The nanobody in this study covered a helical face of a DUF1311 domain-containing protein from Salipiger sp. IMCC34102. Small alanines and a few larger hydrophobic side chains shared that surface with acidic, basic and amide groups.

Target sequence: MVTSAAAQEVACSDPQTQTDMNICAAEAAARADDLLNAEWRVTQSFAKARGLGEVLLEAQRAWLGFRDAQCAAEAARYDGGSLQPLVHANCIERLTLRRTDDLRQFREP

Starting nanobody: QVQLQESGGGLVQAGGSLRLSCAVSGITFSTQAFYWYRQAPGKQRELVAIILSQGIAIYADSAKGRFTISRDNTKNTVYLQMDNLKPEDTAVYYCNAREDGVSYWGQGTQVTVSS

Computed backbone of the complex, before any changes:
Amino acid sequence: MVTSAAAQEVACSDPQTQTDMNICAAEAAARADDLLNAEWRVTQSFAKARGLGEVLLEAQRAWLGFRDAQCAAEAARYDGGSLQPLVHANCIERLTLRRTDDLRQFREP
Amino acid sequence: QVQLQESGGGLVQAGGSLRLSCAVSGITFSTQAFYWYRQAPGKQRELVAIILSQGIAIYADSAKGRFTISRDNTKNTVYLQMDNLKPEDTAVYYCNAREDGVSYWGQGTQVTVSS
């Protein structure tokens, strides 16, 4: 049985500690991934119907590699510090939301 | 249907270690974040750790330095390695995933740490 509800989370409107800020950034990145996954399903179906499935999948794989490498590089500026997970998650959220928009635009005439 | 199945709990003496596993099905594992929560008797459920799809791990203060969350995308399994266990770690540990705004929980696995 699954309940549909807001997650029982750290209060992200006013995080009190670095740990809370890191948790909130991680949840935002996870939400961005969720949005990308939903968009990917629609856009991949669109592409397959037009014989473009393999080309788009190749692009998506390359983009994932880019996102992960870029965000690792941004986070490495803060190596060993408590800000490193925050910077990493913020980068993931930013690039993932941008890619979601790009995929939606792929379906536009 | 999303399903989460925890295992690996048990009775362990203080200072010992356990590795919890969460087997996941019904969701695209490689693109999802996963969470470990725990609930001690008489207490509210609390976050222990988060692992993002690309492997970034975030820990609650109670878990830092002792617990390690990890994932194996080839086995669709999330792990929680718990070292230097203390009686205060006694709880039911739950695996959690969220998809499209819906939260999915496993049945939980009991961890009991004796002094």
């Amino acid at each position: 049985m699954v309940t549909s509800a807001a997650a029982q989370e750290v209060a992200c409107s006013d995080p009190q500690t670095q740990t809370d800020m890191n948790i909130c950034a991680a949840e935002a990145a996870a939400r961005a991934d969720d949005l990308l996954n939903a968009e990917w399903r629609v856009t991949q179906s669109f592409a397959k119907a037009r014989g473009l499935g393999e080309v788009l999948l190749e692009a998506q794989r390359a983009w994932l590699g880019f996102r992960d490498a870029q965000c690792a590089a941004e986070a490495a500026r803060y190596d060993g510090g408590s800000l490193q997970p925050l910077v990493h998650a913020n980068c993931i959220e930013r690039l993932t939301l941008r890619r979601t928009d790009d995929l939606r635009q792929f379906r536009e005439p | 249907q999303v399903q989460l199945q925890e295992s690996g709990g048990g009775l362990v003496q203080a200072g010992g270690s356990l590795r919890l596993s969460c087997a996941v099905s019904g969701i695209t594992f490689s693109t999802q974040a996963f969470y470990w929560y725990r609930q001690a008797p008489g207490k509210q459920r609390e976050l222990v750790a988060i692992i993002l799809s690309q492997g970034i791990a975030i820990y609650a203060d109670s878990a830092k330095g002792r617990f390690t969350i990890s994932r194996d995308n080839t086995k669709n399994t999330v792990y929680l390695q718990m070292d230097n266990l203390k009686p205060e770690d006694t709880a039911v540990y739950y695996c959690n995933a969220r998809e499209d705004g819906v939260s999915y929980w496993g049945q939980g696995t009991q961890v009991t740490v004796s002094s």

Residues are numbered sequentially along each chain, without an antibody numbering scheme. Nothing was measured in a laboratory: the structures were predicted, and every outcome was judged from the computed interface.

## Design 1: positions 32 and 53

The first design carried Gln32Asn + Ser53Lys. The binder's Gln32, in CDR1, had only grazed the target's Asp34 and Asn37, while Ser53, in CDR2, had hydrogen-bonded to the target's Asp33. The design ranked far lower than the start, with no reliable bound pose. Although lysine complements aspartate in charge, it may have been too long for a site that suited a short hydroxyl side chain.

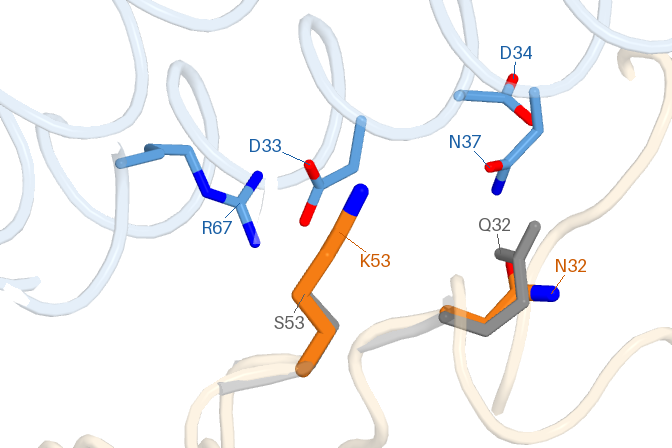
Gln32Asn + Ser53Lys on the earlier pose near the target's Asp33, Asp34, Asn37 and Arg67, with old side chains gray, new ones orange and target residues blue. Here and below, any dashes link polar atoms that lie close in one sampled model; the text follows the consensus of the predictions, so the two can differ.

## Design 2: positions 52 and 104

In Leu52Gly + Tyr104Asn, the CDR2 leucine had rested against the target's Ala26, and the CDR3 tyrosine had made no lasting contact. This pair came out far behind in the prediction and could not be placed with confidence. Glycine probably left the alanine uncovered, though an indirect effect of losing the tyrosine was also possible.

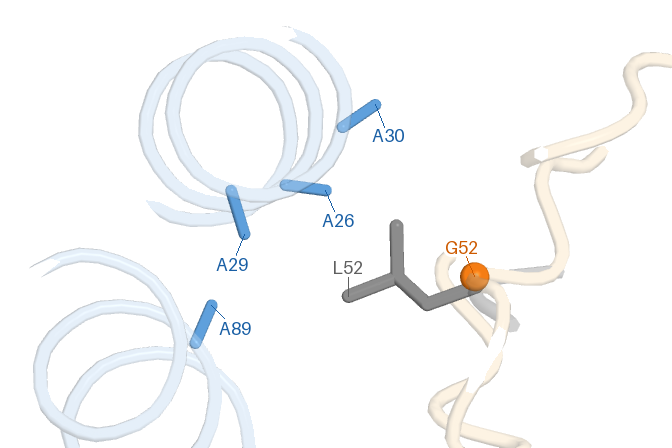
Leu52Gly on the earlier pose, by the target's Ala26, Ala29, Ala30 and Ala89.

## Design 3: positions 52 and 58

Leu52Ile + Ile58His changed two binder residues that lay on the target's Ala26, with Ile58 also touching Asn22 and Ile23. The result ranked far lower, and its binding geometry was uncertain. A polar ring at 58 or altered branching at 52 could each have spoiled a close hydrophobic fit.

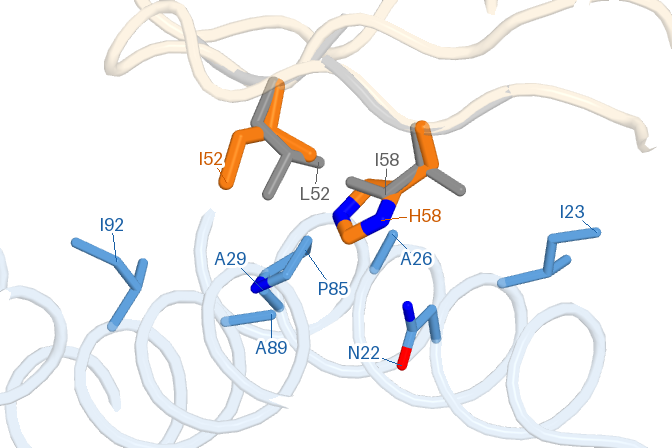
Leu52Ile + Ile58His on the earlier pose, near the target's Asn22, Ile23, Ala26 and Ala29.

## Design 4: positions 56 and 101

Next came Ile56Arg + Gly101Val. In CDR2, Ile56 had leaned on the target's His88, and in CDR3, Gly101 had brushed Asp34. The prediction put this design far behind and offered no dependable complex. Arginine brought charge to a packing contact, and valine restricted the loop's backbone, so either might have been responsible.

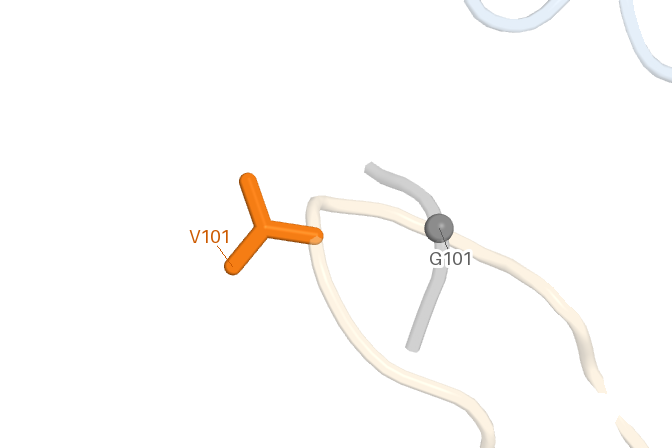
Gly101Val on the earlier pose, with no target residue near enough to draw.

## Design 5: positions 53 and 98

Ser53Asn + Arg98Gly replaced the hydrogen-bond partner of the target's Asp33 and the CDR3 arginine that formed a salt bridge with its Glu27. The design ranked far lower, without a convincing pose. Disturbing two polar links to the acidic surface was a likely cause, but their shares could not be separated.

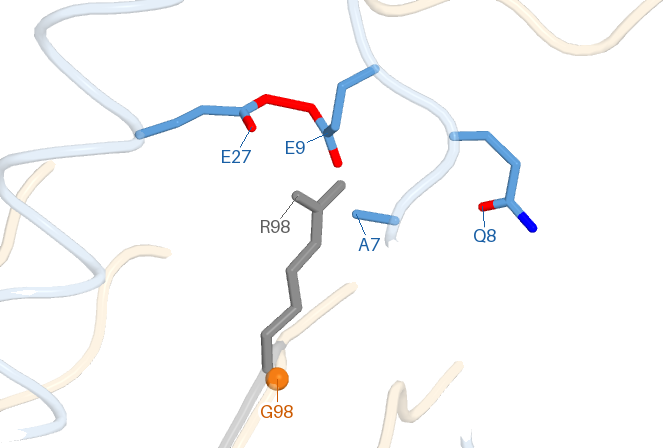
Arg98Gly on the earlier pose, near the target's Gln8, Glu9 and Glu27.

## Design 6: positions 32 and 54

Gln32His + Gln54Tyr put rings in place of two binder glutamines, the first barely reaching the target's Asp34 and Asn37, the second lying against Ile92. It came out far behind in the prediction, with no trustworthy placement. One or both rings may have been too bulky.

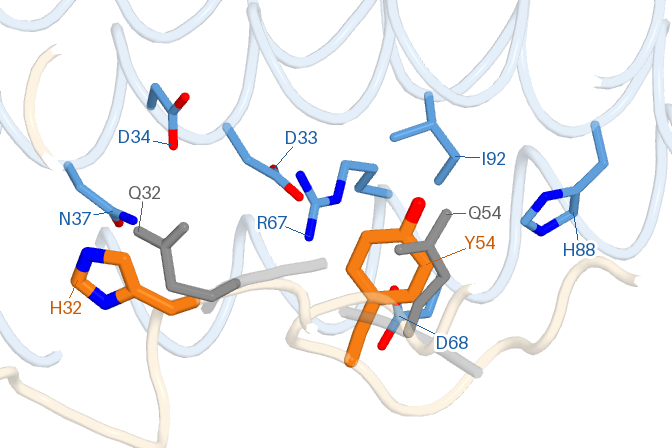
Gln32His + Gln54Tyr among the target's Asp34, Asn37, His88 and Ile92.

## Design 7: positions 52 and 100

Leu52Ile + Asp100Ile again altered the contact with the target's Ala26. The binder's Asp100 had formed a salt bridge with the target's Arg41 and a backbone hydrogen bond to Asp34, whose like charge lay close by. This design ranked far lower and yielded no clear binding mode. Losing the salt bridge may have outweighed any relief from repulsion, though isoleucine at 52 was also suspect.

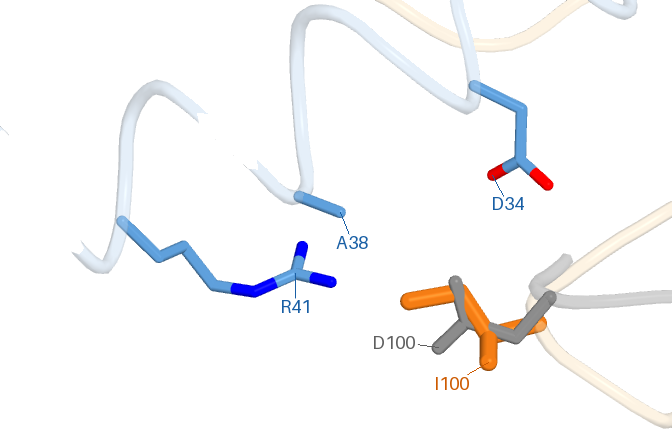
Asp100Ile on the earlier pose, beside the target's Asp34, Ala38 and Arg41.

## Design 8: positions 54 and 56

Gln54Ser + Ile56Leu changed the CDR2 residues resting on the target's Ile92 and His88, respectively. The prediction left it far behind the start, with its pose unresolved. The contacts did not explain so large a response to such modest replacements.

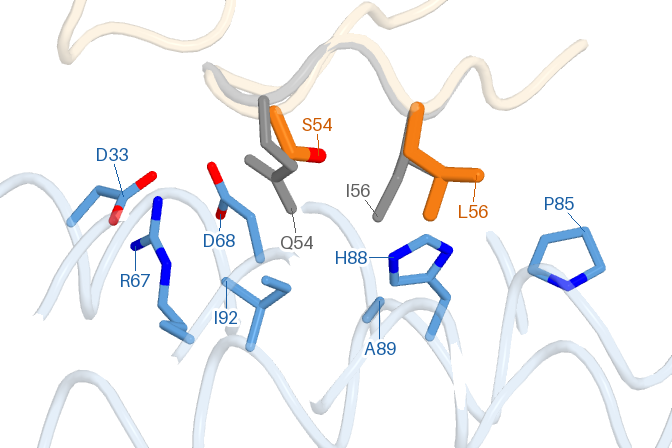
Gln54Ser + Ile56Leu on the earlier pose, near the target's Pro85, His88, Ala89 and Ile92.

## Design 9: positions 58 and 99

In Ile58Val + Glu99Tyr, the isoleucine had covered the target's Asn22, Ile23 and Ala26, while the CDR3 glutamate had only skimmed Asp34 and Arg41. The design came out far ahead in the prediction and became the best design so far, so both replacements were kept.

Val58 retained the same partners, and Tyr99 packed against the target's Arg41. The binder's Ala33 and Leu52 gained contacts with the target's Ala30 and Ala29, respectively, and Asp100 no longer crowded the target's Asp34. A smaller side chain at 58 and less negative charge in CDR3 may have let the nanobody settle more closely, but neither replacement was tested alone.

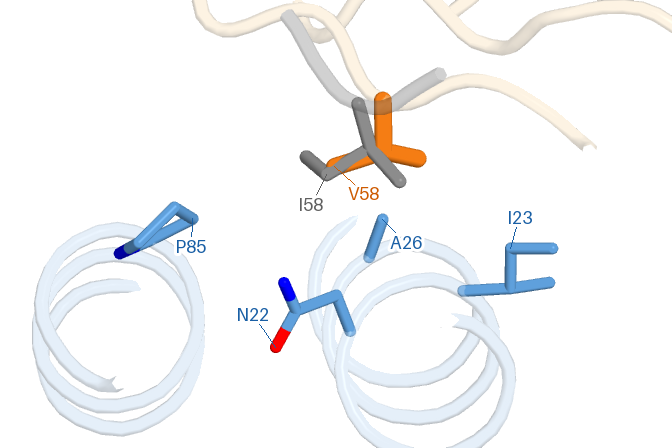
Ile58Val beside the target's Asn22, Ile23, Ala26 and Pro85.

## Design 10: position 58

Val58Leu, made alone, enlarged the binder residue lying on the target's Asn22, Ile23 and Ala26. It ranked far lower than the best design so far, and no firm pose emerged. Leucine weighs the same as the tolerated isoleucine, so shape was the likelier problem. Valine and isoleucine both branch at the beta carbon, next to the backbone, whereas leucine carries its bulk farther out.

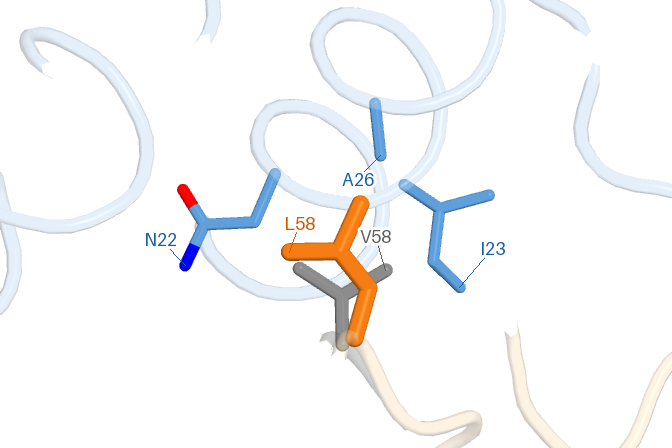
Val58Leu on the earlier pose, facing the target's Asn22, Ile23 and Ala26.

## Design 11: positions 31 and 54

Thr31Leu + Gln54Ser replaced a CDR1 threonine that hydrogen-bonded to the target's Asn37 through both backbone and side chain, along with the glutamine on the target's Ile92. The pair ranked higher and was carried forward.

Leu31 kept the backbone bond and packed against Asn37, while Ser54 still reached Ile92. The threonine hydroxyl was apparently dispensable. Nonpolar packing at 31, reduced bulk at 54, or both may have helped.

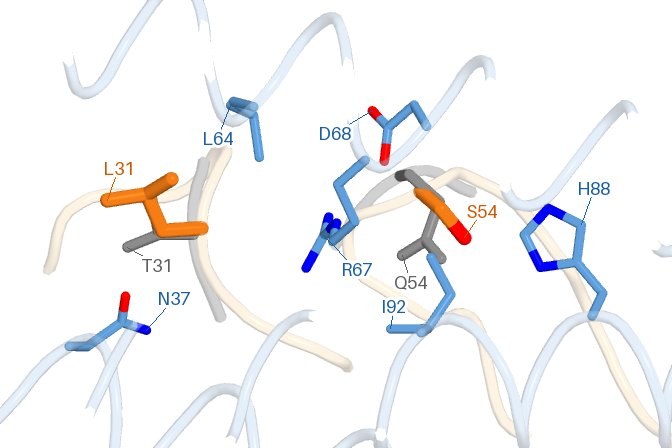
Thr31Leu + Gln54Ser near the target's Asn37, Leu64, His88 and Ile92.

## Design 12: positions 52 and 53

Leu52Trp + Ser53Ile followed. By now the binder's Leu52 lay across the target's Ala26, Ala29, Ala30 and Ala89, and Ser53 hydrogen-bonded to its Asp33 and Arg67. The design fell far behind in the prediction, lacking any credible pose. Tryptophan probably overfilled the space above the alanines, and isoleucine could not supply the serine's side-chain hydrogen bonds.

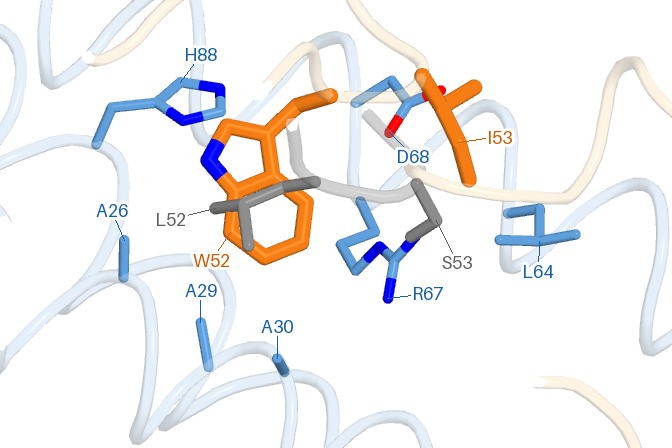
Leu52Trp + Ser53Ile on the earlier pose, by the target's Ala26, Ala29, Ala30 and Arg67.

## Design 13: positions 31 and 35

Leu31Thr + Tyr35Leu reversed the replacement beside the target's Asn37 and removed a CDR1 ring that had rested on its Glu27. This design ranked lower than the best design so far.

Thr31 recovered its side-chain hydrogen bond, and the binder's Arg98 gained packing on the target's Asp34, but Leu35 made no consistent contact. Lost packing at 31 or 35 could have accounted for the decline.

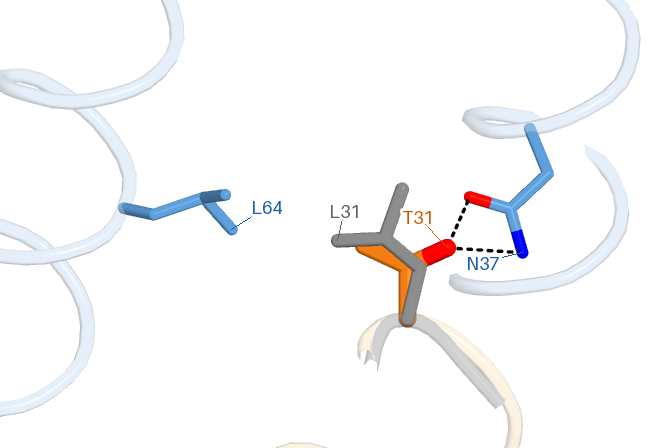
Leu31Thr next to the target's Asn37 and Leu64.

## Design 14: positions 54 and 99

In Ser54Gly + Tyr99Arg, the serine had touched the target's Ile92, and the tyrosine had both packed against and hydrogen-bonded to its Arg41. The design came out about level in the prediction and was not adopted.

Gly54 merely grazed the target's Arg67 and Asp68, and Leu31 lost its packing on Asn37. Like charges approached each other at the binder's Arg99 and the target's Arg41, and at the binder's Asp100 and the target's Asp34. New binder contacts, from Tyr37 to the target's Ala7 and from Ile56 to its Ile92, may have compensated. Tyrosine at 99 was evidently not essential in this combination.

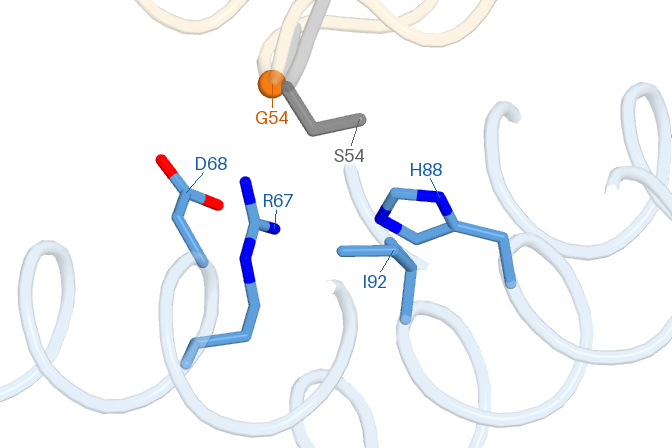
Ser54Gly near the target's Arg67, Asp68, His88 and Ile92.

## Design 15: positions 50 and 54

Ile50Lys + Ser54Tyr changed the CDR2 residues touching the target's Ala26 and Ile92, respectively. It ranked far lower, and the complex could not be modelled with confidence. Burying a charge against alanine would be costly, and tyrosine at 54 may have crowded its neighbours, as was also possible in design 6.

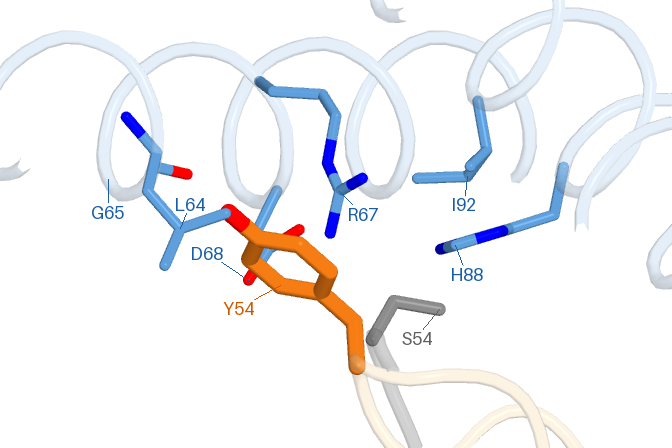
Ser54Tyr on the earlier pose, among the target's Arg67, Asp68, His88 and Ile92.

## Design 16: position 56

Ile56Leu, on its own, changed the branching of the binder residue against the target's His88. It came out ahead in the prediction and was kept.

Leu56 spread across the target's Pro85, His88 and Ala89, and the binder's Ser54 gained a hydrogen bond to His88. Leucine's more distant branch probably reached this patch better. Yet Ser54 and Leu56 together had ranked far lower in design 8, so their value seemed to depend on the replacements at 31, 58 or 99.

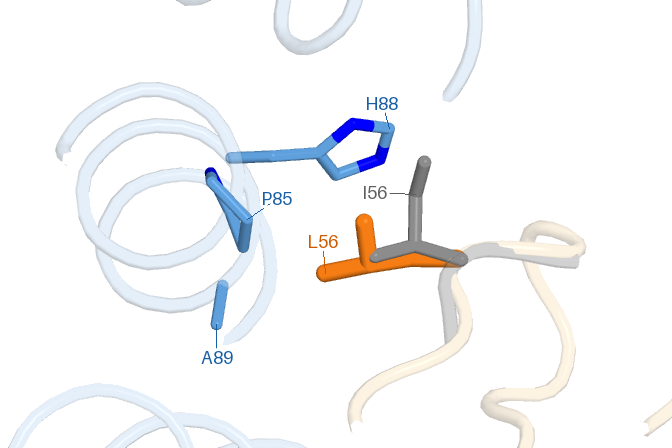
Ile56Leu against the target's Pro85, His88 and Ala89.

## What the target asked of a binder

Design 16 was the best overall. It carried Thr31Leu + Gln54Ser + Ile56Leu + Ile58Val + Glu99Tyr, ranked far higher than the start and had a confidently predicted interface.

Final nanobody: QVQLQESGGGLVQAGGSLRLSCAVSGITFSLQAFYWYRQAPGKQRELVAIILSSGLAVYADSAKGRFTISRDNTKNTVYLQMDNLKPEDTAVYYCNARYDGVSYWGQGTQVTVSS

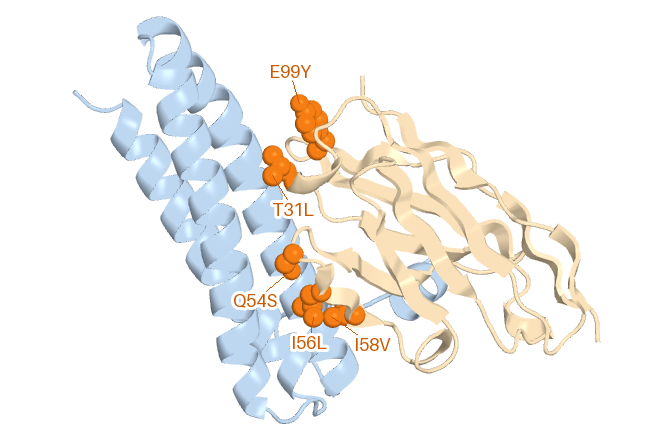
The final complex, with the target pale blue, the binder pale orange and side chains that differ from the start as orange spheres.

The predictions favored closely fitted aliphatic side chains at the centre of the interface. The binder's Ile50, Leu52 and a beta-branched Val58 converged on the target's Ala26, while its Ala33 and Leu47 covered the target's Ala30 and Ile23. Leucine at 56 suited the patch around the target's His88, alongside a small residue at 54, once the other replacements were present.

Around this core, the favored binder kept Ser53 bonded to the target's Asp33 and Arg67, and Asp100 paired with its Arg41, which Tyr99 also contacted. Backbone hydrogen bonds linked the binder's Leu31 to the target's Asn37, and its Asp100 and Gly101 to the target's Asp34. The framework's Asp61 and Lys64 held the target's Thr19.

The clearest thing to avoid was leucine at 58. Paired replacements also argued, less directly, against charge at 50 or 56, tyrosine at 54, and giving up Leu52, Ser53 or Asp100. In these predictions, side-chain shape mattered even where hydrophobicity was preserved.